The target is the Hpt domain protein from Planctomycetota.

Target: MTSTTTTNSSIIDYDELIDRMMGSAAMASRMLKRFVETARVDCDDLESTVRLGDKSTLSSLAHRHKGTARTMAMPRVAEVAAELERRAHSDSTSELLGLVDELRQLHGEVSRIEEIGLSNLPCNQGREE

Starting binder: EEEEDDDDLDELIKKLLRKFDFLEDYYPNDDDATRIIGKAKEAIANGDVEELIDDIRDGDDFAADYIIILVERLKKRSQ

Folding the sequences together gives this model.
Amino acid sequence: MTSTTTTNSSIIDYDELIDRMMGSAAMASRMLKRFVETARVDCDDLESTVRLGDKSTLSSLAHRHKGTARTMAMPRVAEVAAELERRAHSDSTSELLGLVDELRQLHGEVSRIEEIGLSNLPCNQGREE
Amino acid sequence: EEEEDDDDLDELIKKLLRKFDFLEDYYPNDDDATRIIGKAKEAIANGDVEELIDDIRDGDDFAADYIIILVERLKKRSQ
């Protein structure tokens, strides 16, 4: 087993992303740009919902964000969204806002990858910055 | 019907349906996502991508964009 370390060392799993985009690197780049363009609004919506205390809506929005992250092959983003979904009914507002802050930081990392370009990263995916 | 090429088209349709099934796992109670996926399946059967794009532009921008791109590949293949 040559891959004993987690594939999560890169925030985007390039091979999985290409598969979800039907083999198209061009499609992957377009969808990554779309993800980055909507990321702030998504996190603002999550934060507002946490502050309103609407736990049912929060769980639904987190579940949706998890799906978006999995479609984009972003396992760390998906894991934080899954935590938010799972803990929506049990955690305090402060703890839930902490998870939204984690999402915002991960989205910042994704935005930097989008700026650099996916084609410029594949040979460096296994290395941390 | 007149552009029916069962060998290639059937396999592409199966791939697209698996991608749509994946989306349904994360949008099971979202009326917009359910409507969009249903319309996408209908567009696959009829090859009418233009009507689909117009119909789903008001939905979830990410899911709509993903489905539009997938269906466009099908439309291109069936022509």

No binding was measured for any design described here; the structures and the effects of every change are computed predictions.

The first mutant carried two swaps in the binder, aspartate 30 to methionine and aspartate 65 to arginine. It was a poorer predicted binder than the starting design, which stayed the template. In the template, Asp30, in the loop after helix 1, formed a salt bridge with target Arg64, and Asp65, on helix 4, paired with and packed against target Arg34. Neither new side chain could be placed reliably. The likely cost was charge: methionine cannot pair with an arginine, and arginine 65 would face a like charge. The two effects were not separated.

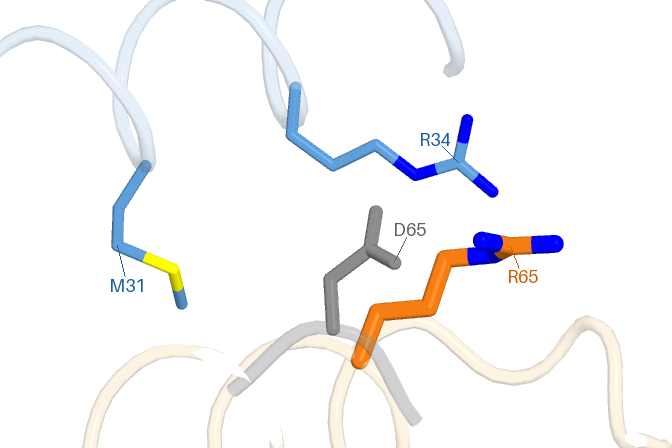
Binder swap aspartate 65 to arginine, with the old side chain in gray, the new one in orange, and target residues Met31 and Arg34 in blue. Each close-up shows one of several predicted models, with close polar atoms joined by dashes; some don't hold up in repeat predictions, and the text doesn't count them.

Next came tyrosine 26 to lysine together with aspartate 65 to glutamate. The pair was computed to be unfavorable, and the template was kept. Tyr26, near the end of helix 1, had packed on target Lys66, Gly67 and Arg70, with hydrogen bonds to Arg70 and, through its own backbone, to His63. Lysine probably suited this basic patch badly. Glutamate 65 kept the negative charge but is longer than aspartate, and neither replacement had a dependable modelled position, so the blame cannot be divided.

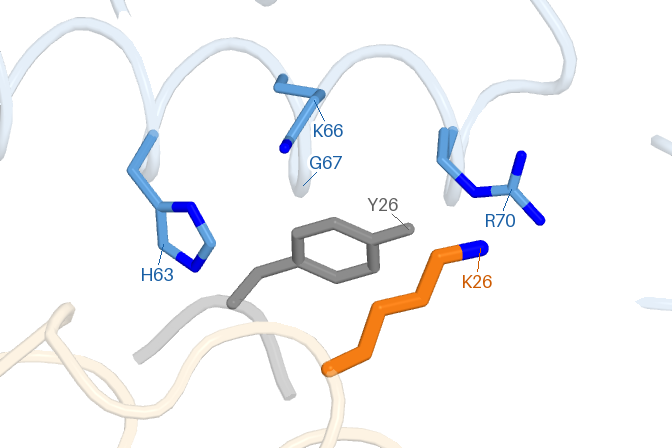
Binder swap tyrosine 26 to lysine, laid onto the earlier design's pose, with target residues His63, Lys66, Gly67 and Arg70.

Another double mutant combined lysine 19 to methionine with phenylalanine 62 to histidine. Computed binding went down sharply, and neither swap was kept. On helix 1, Lys19 had formed a salt bridge with target Asp19 and a side-chain hydrogen bond to that residue's backbone. On helix 4, Phe62 had filled a pocket lined by target Met31, Phe35, Thr68, Thr71 and Met72. Methionine gave up the charge, and histidine is more polar than phenylalanine; either loss could have contributed. The prediction settled on no clear placement for the new side chains.

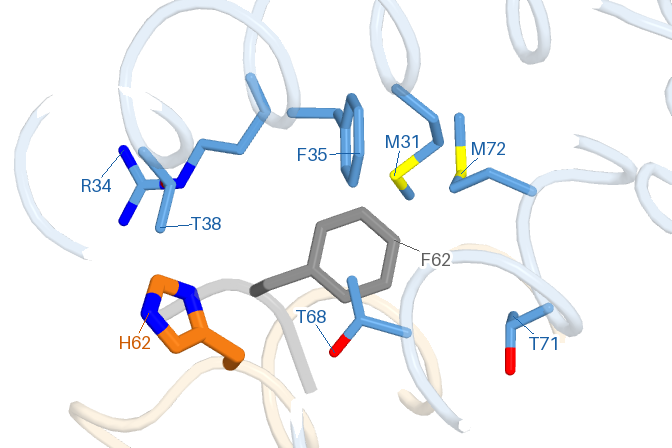
Binder swap phenylalanine 62 to histidine, with target residues Met31, Arg34, Phe35, Thr38, Thr68, Thr71 and Met72.

The following mutant had a single swap on helix 4, tyrosine 66 to isoleucine. It was expected to be a far weaker binder, and the template stood. The side chain of Tyr66 had hydrogen-bonded to the backbone of target Arg20 while its ring packed on Met21 and Thr71. Isoleucine is greasy but has neither a hydroxyl nor an aromatic ring, which probably explains the loss, although its own position was uncertain.

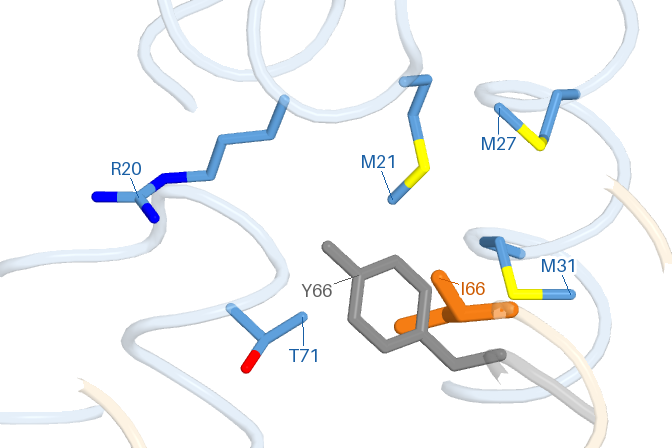
Binder swap tyrosine 66 to isoleucine, with target residues Arg20, Met21, Met27, Met31 and Thr71.

At the end of helix 1, tyrosine 27 to lysine was tested alone. This mutant came out behind in the prediction and was dropped. Tyr27 had packed on target Arg64 and hydrogen-bonded to Thr68. Lysine lacks the ring and brings a positive charge close to Arg64, a plausible reason for the drop, but no trustworthy contacts were modelled for it.

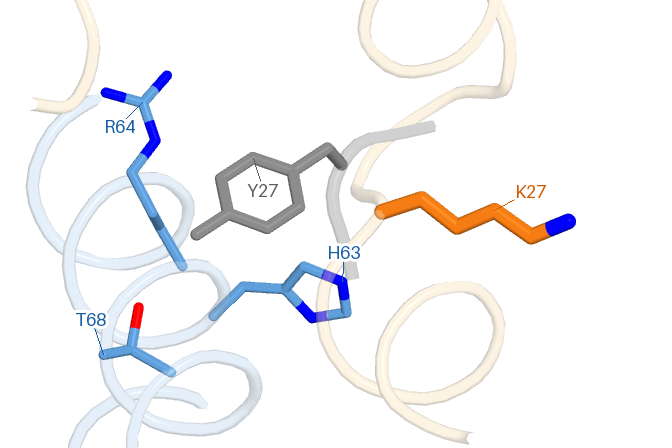
Binder swap tyrosine 27 to lysine, with target residues His63, Arg64 and Thr68.

Two acidic and aromatic positions were then altered together: aspartate 30 to phenylalanine and phenylalanine 62 to aspartate. The mutant was a much poorer predicted binder, so the template did not change. The first swap removed the negative partner of target Arg64; the second put a charge where Phe62 had packed among Met31, Phe35, Thr68, Thr71 and Met72. Burying a charge among largely nonpolar side chains is usually costly, but the share owed to each swap is unknown, and neither new residue was placed with certainty.

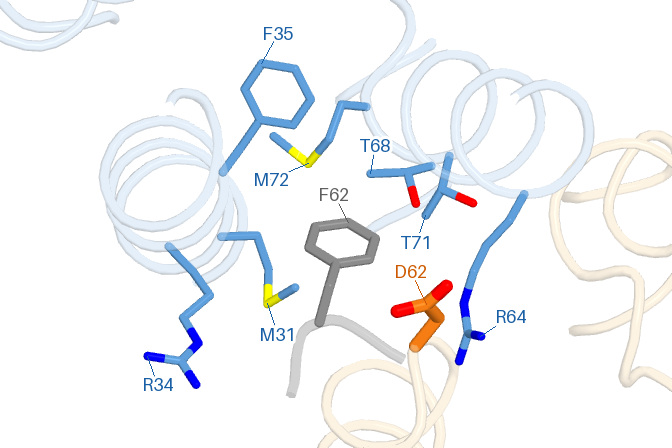
Binder swap phenylalanine 62 to aspartate, laid onto the earlier design's pose, with target residues Met31, Arg34, Phe35, Arg64, Thr68, Thr71 and Met72.

In the loop after helix 1, the swap was proline 28 to lysine. It was computed to be highly favorable and became part of the template. Pro28 had only packed on target His63; the backbone of Lys28 hydrogen-bonded to that histidine instead, replacing a similar bond from the backbone of Tyr26. Nearby, Leu23 now packed on Thr71, Tyr27 on Thr68, and Asp32 formed a salt bridge with Arg64. Relief from proline's restricted backbone may have allowed this rearrangement. The lysine side chain itself showed no target contact.

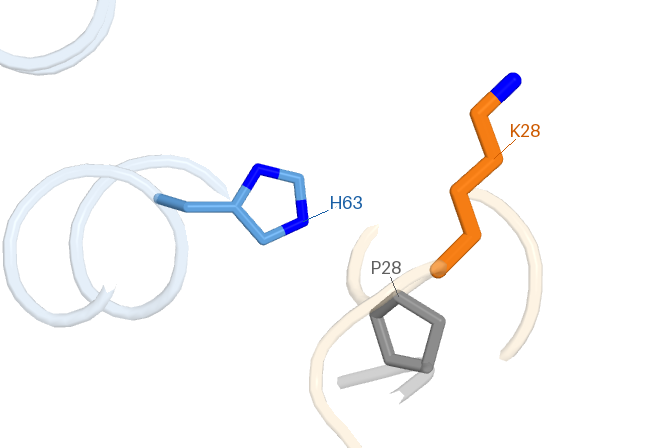
Binder swap proline 28 to lysine, with target residue His63.

Tyrosine 66 to phenylalanine, a change of one hydroxyl group, was made on this new template. Computed binding went down, and tyrosine was retained. Phe66 still packed on target Met21 and Thr71 and added Met31, but the hydrogen bond to the backbone of Arg20 was gone, as was packing on that residue. A new hydrogen bond from Tyr26 to Arg20 did not make up for it. The lost hydroxyl is the simplest explanation.

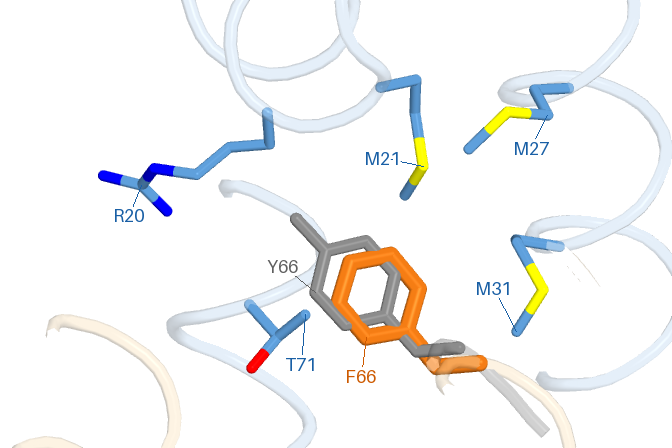
Binder swap tyrosine 66 to phenylalanine, with target residues Arg20, Met21, Met27, Met31 and Thr71.

Valine was next placed at two positions, lysine 28 to valine and phenylalanine 62 to valine. The mutant was expected to be a far weaker binder, and both residues of the template remained. Phe62 had been packing on target Met31, Arg34, Phe35, Thr68, Thr71 and Met72; valine is nonpolar too, but much smaller, and probably filled that space poorly. The backbone contact of residue 28 with His63 was also no longer reliably modelled, so the swaps cannot be judged apart.

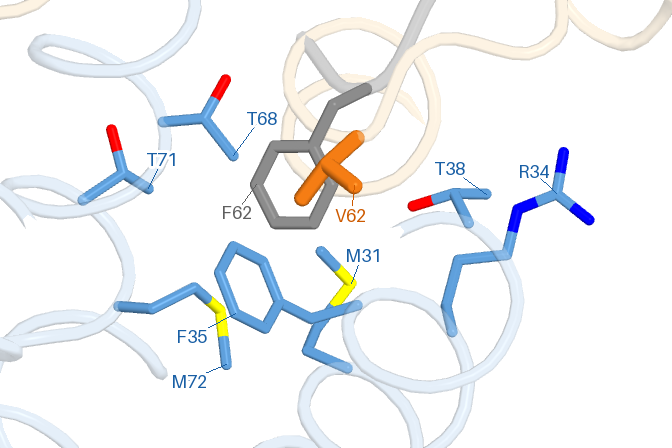
Binder swap phenylalanine 62 to valine, with target residues Met31, Arg34, Phe35, Thr38, Thr68, Thr71 and Met72.

A helix 4 pair followed, tyrosine 66 to leucine and arginine 73 to glutamate. It fell far behind the template in the prediction and was not carried forward. Leu66 packed on target Met21 and Met31 but lost the hydrogen bond to the backbone of Arg20. Glu73 packed on Met22 and Met27, yet the bond that the Arg73 side chain had made to the backbone of Met22 disappeared. Losing two polar anchors while keeping greasy contact fits the decline, without showing which mattered more.

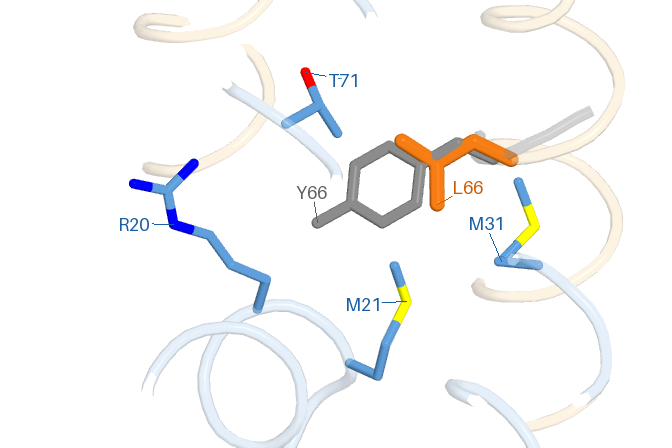
Binder swap tyrosine 66 to leucine, with target residues Arg20, Met21, Met31 and Thr71.

Tyrosine 26 to phenylalanine and asparagine 29 to lysine were introduced together. This mutant came out ahead in the prediction, and both swaps entered the template. Phe26 packed on target Arg20, Gly67, Arg70 and Thr71. In the loop, Asn29 had made little contact, whereas Lys29 packed on His63, hydrogen-bonded to it through its backbone, and formed a salt bridge with Glu85. Asp25 also gained a salt bridge with Arg70. The added charge pairing probably helped, but the gain belongs to the pair.

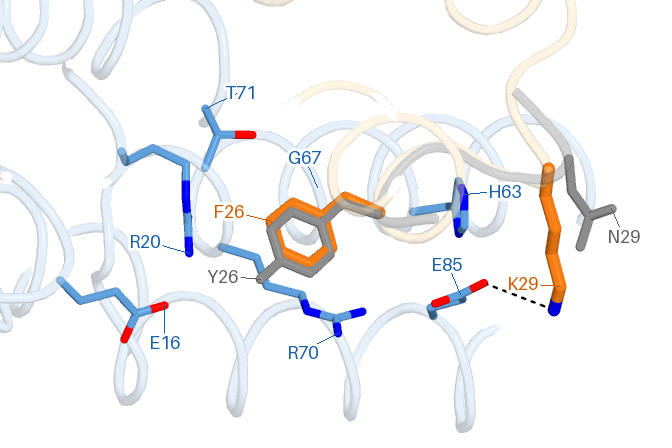
Binder swaps tyrosine 26 to phenylalanine and asparagine 29 to lysine, with target residues Glu16, Arg20, His63, Gly67, Arg70, Thr71 and Glu85.

Aspartate 30 to glutamate kept the charge and lengthened the side chain. It was computed to be strongly unfavorable, and aspartate stayed. Glu30 held no lasting contact with the target, so the salt bridge to Arg64 was lost, along with the backbone hydrogen bond from Lys29 to His63. The extra length apparently did not suit this spot.

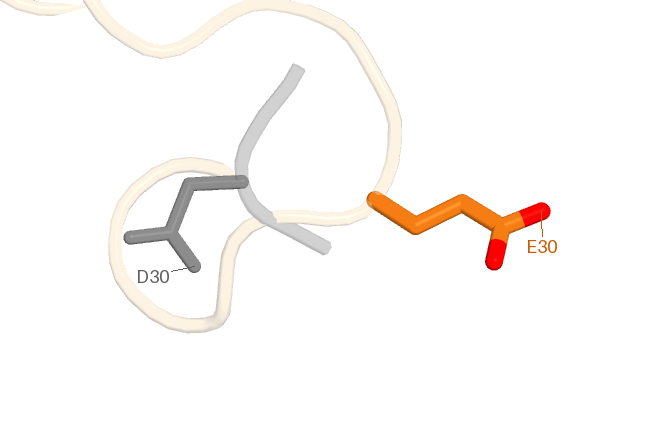
Binder swap aspartate 30 to glutamate, with the old binder laid onto the new pose and no target residue close enough to be drawn.

Away from the target, on helix 2, isoleucine 44 was changed to valine. The mutant was a better predicted binder, and Val44 joined the template. Neither residue had a lasting contact with the target, so the interface does not account for the gain. A small effect on packing within the binder is possible, but nothing in the contacts tests it.

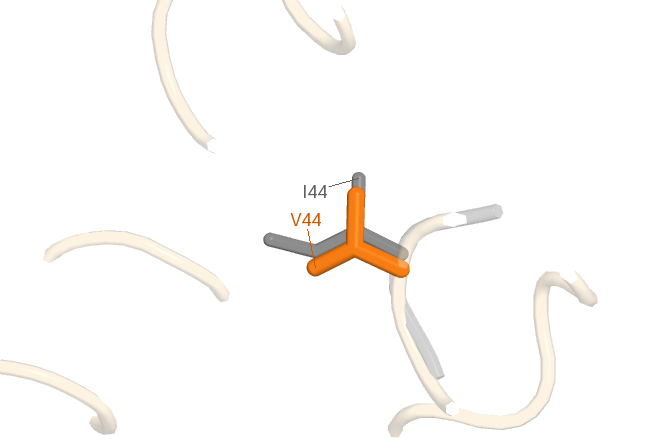
Binder swap isoleucine 44 to valine, with no target residue close enough to be drawn.

Two nonpolar residues were trimmed at once, leucine 12 to alanine on helix 1 and isoleucine 69 to serine on helix 4. Computed binding dropped heavily, and the template was unchanged. Ile69 had packed on target Met27, Arg30 and Met31; Ser69 reached only Met27. Leu12 had hardly met Met22, and Ala12 did not meet it at all. Reduced nonpolar surface is a reasonable explanation, with the larger visible loss at position 69, though the swaps were never separated.

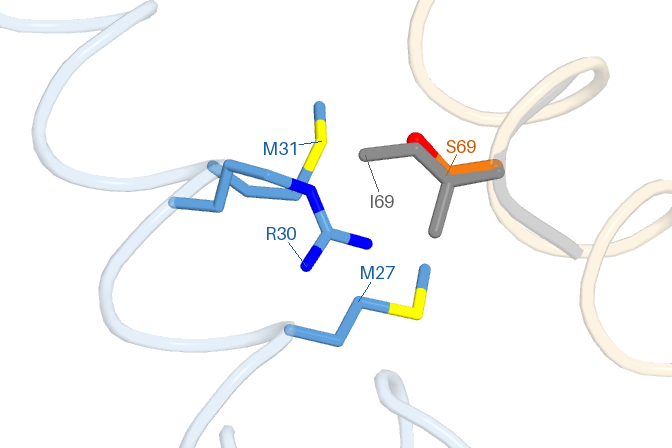
Binder swap isoleucine 69 to serine, with target residues Met27, Arg30 and Met31.

One position along helix 4, leucine 70 was swapped to lysine. The result was a far poorer predicted binder, and leucine was kept. Leu70 had packed on target Met22. A charged side chain is a poor match for that nonpolar neighbor, which may be why lysine found no well-defined place.

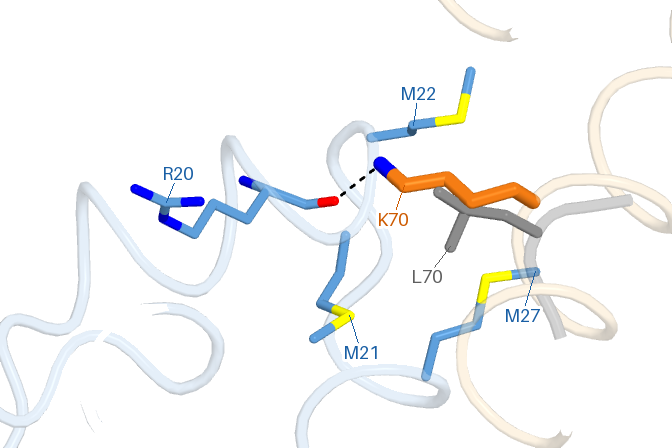
Binder swap leucine 70 to lysine, with target residues Arg20, Met21, Met22 and Met27.

The loop position was revisited with aspartate 30 to tyrosine. This mutant was expected to be a much weaker binder, and the template held. Tyr30 did reach target Arg64, packing on it and forming a hydrogen bond, but the salt bridge was gone. Contact with the arginine was evidently not enough; the missing negative charge is a likely reason.

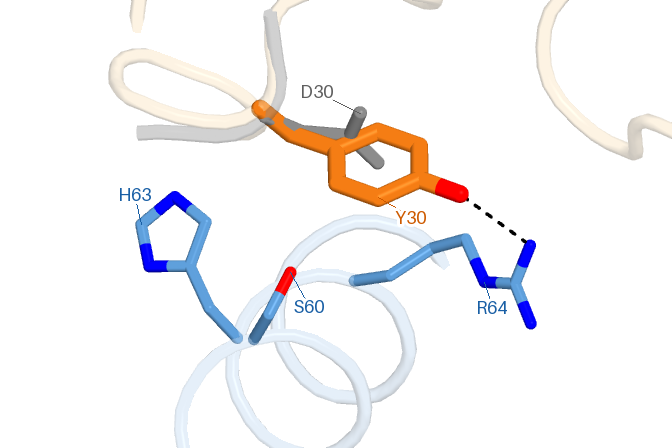
Binder swap aspartate 30 to tyrosine, with target residues Ser60, His63 and Arg64.

Aspartate 30 to valine removed both charge and polarity. It too was computed to be very unfavorable, leaving aspartate in place. Valine cannot form the salt bridge with target Arg64, and its modelled position was too uncertain to show any compensating contact.

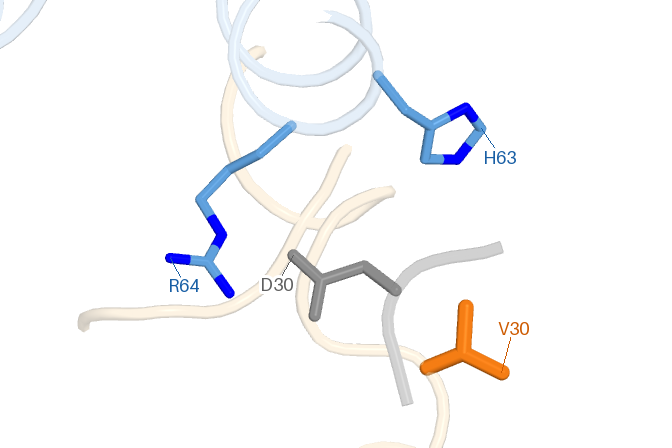
Binder swap aspartate 30 to valine, laid onto the earlier design's pose, with target residues His63 and Arg64.

Tyrosine 27 to phenylalanine left the ring and took away the hydroxyl. The mutant came out far behind in the prediction, and the swap was rejected. In the template, the Tyr27 side chain had hydrogen-bonded to both the side chain and the backbone of target Thr68 while packing on Arg64 and Gly67. Phenylalanine cannot make those hydrogen bonds, which probably explains the loss, although its pose was not settled.

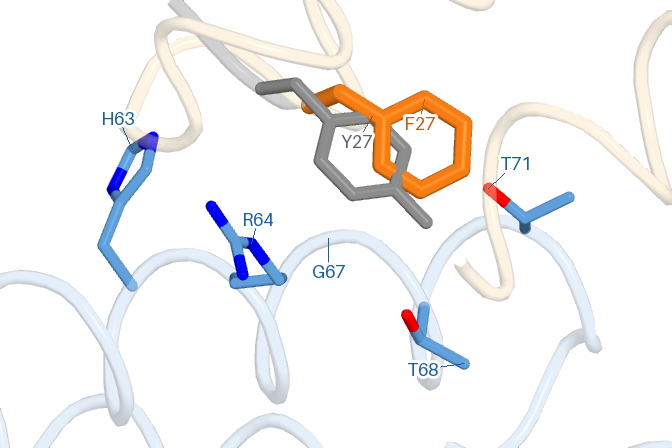
Binder swap tyrosine 27 to phenylalanine, laid onto the earlier design's pose, with target residues His63, Arg64, Gly67, Thr68 and Thr71.

The best design overall was therefore the template carrying phenylalanine 26, lysine 28, lysine 29 and valine 44. It was a far better predicted binder than the starting design.

Final binder: EEEEDDDDLDELIKKLLRKFDFLEDFYKKDDDATRIIGKAKEAVANGDVEELIDDIRDGDDFAADYIIILVERLKKRSQ

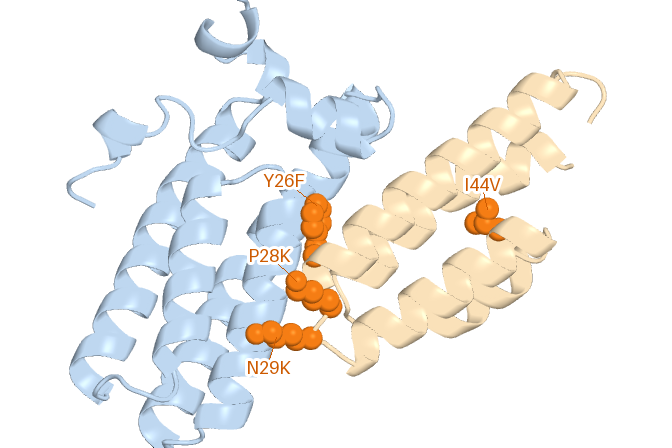
The whole final complex, with the target in pale blue, the binder in pale orange, and the side chains that differ from the start shown as orange spheres.

For this target, the predictions favored a nonpolar core edged by well-matched polar contacts. On helix 4, position 62 faced Met31, Phe35, Thr68, Thr71 and Met72 and appeared to need a large aromatic side chain: histidine, aspartate and valine all accompanied large losses, though always beside a second swap. Leucine 70 was favored over lysine against Met22, and isoleucine 69 probably served a similar nonpolar role near Met27 and Met31. Tyrosine was favored at 66, where isoleucine and phenylalanine each did worse alone, and at 27, where lysine and phenylalanine did; in both places the ring and the hydroxyl seemed to matter.

Aspartate 30 was the clearest charged position. Glutamate, tyrosine and valine each fared much worse alone, so the predictions favored a short acidic side chain facing Arg64. Aspartate 65 opposite Arg34, lysine 19 opposite Asp19 and arginine 73 at the backbone of Met22 looked useful too, but were tested only in pairs. In the loop, lysine 28 was favored over proline, and lysine 29, near His63 and Glu85, was favored together with phenylalanine 26. The predictions advised against charge in the nonpolar core, loss of the tyrosine hydroxyls, and any replacement tried for aspartate 30. The gain from valine 44 is a reminder that a residue away from the interface can also shift the prediction, for reasons the contacts do not reveal.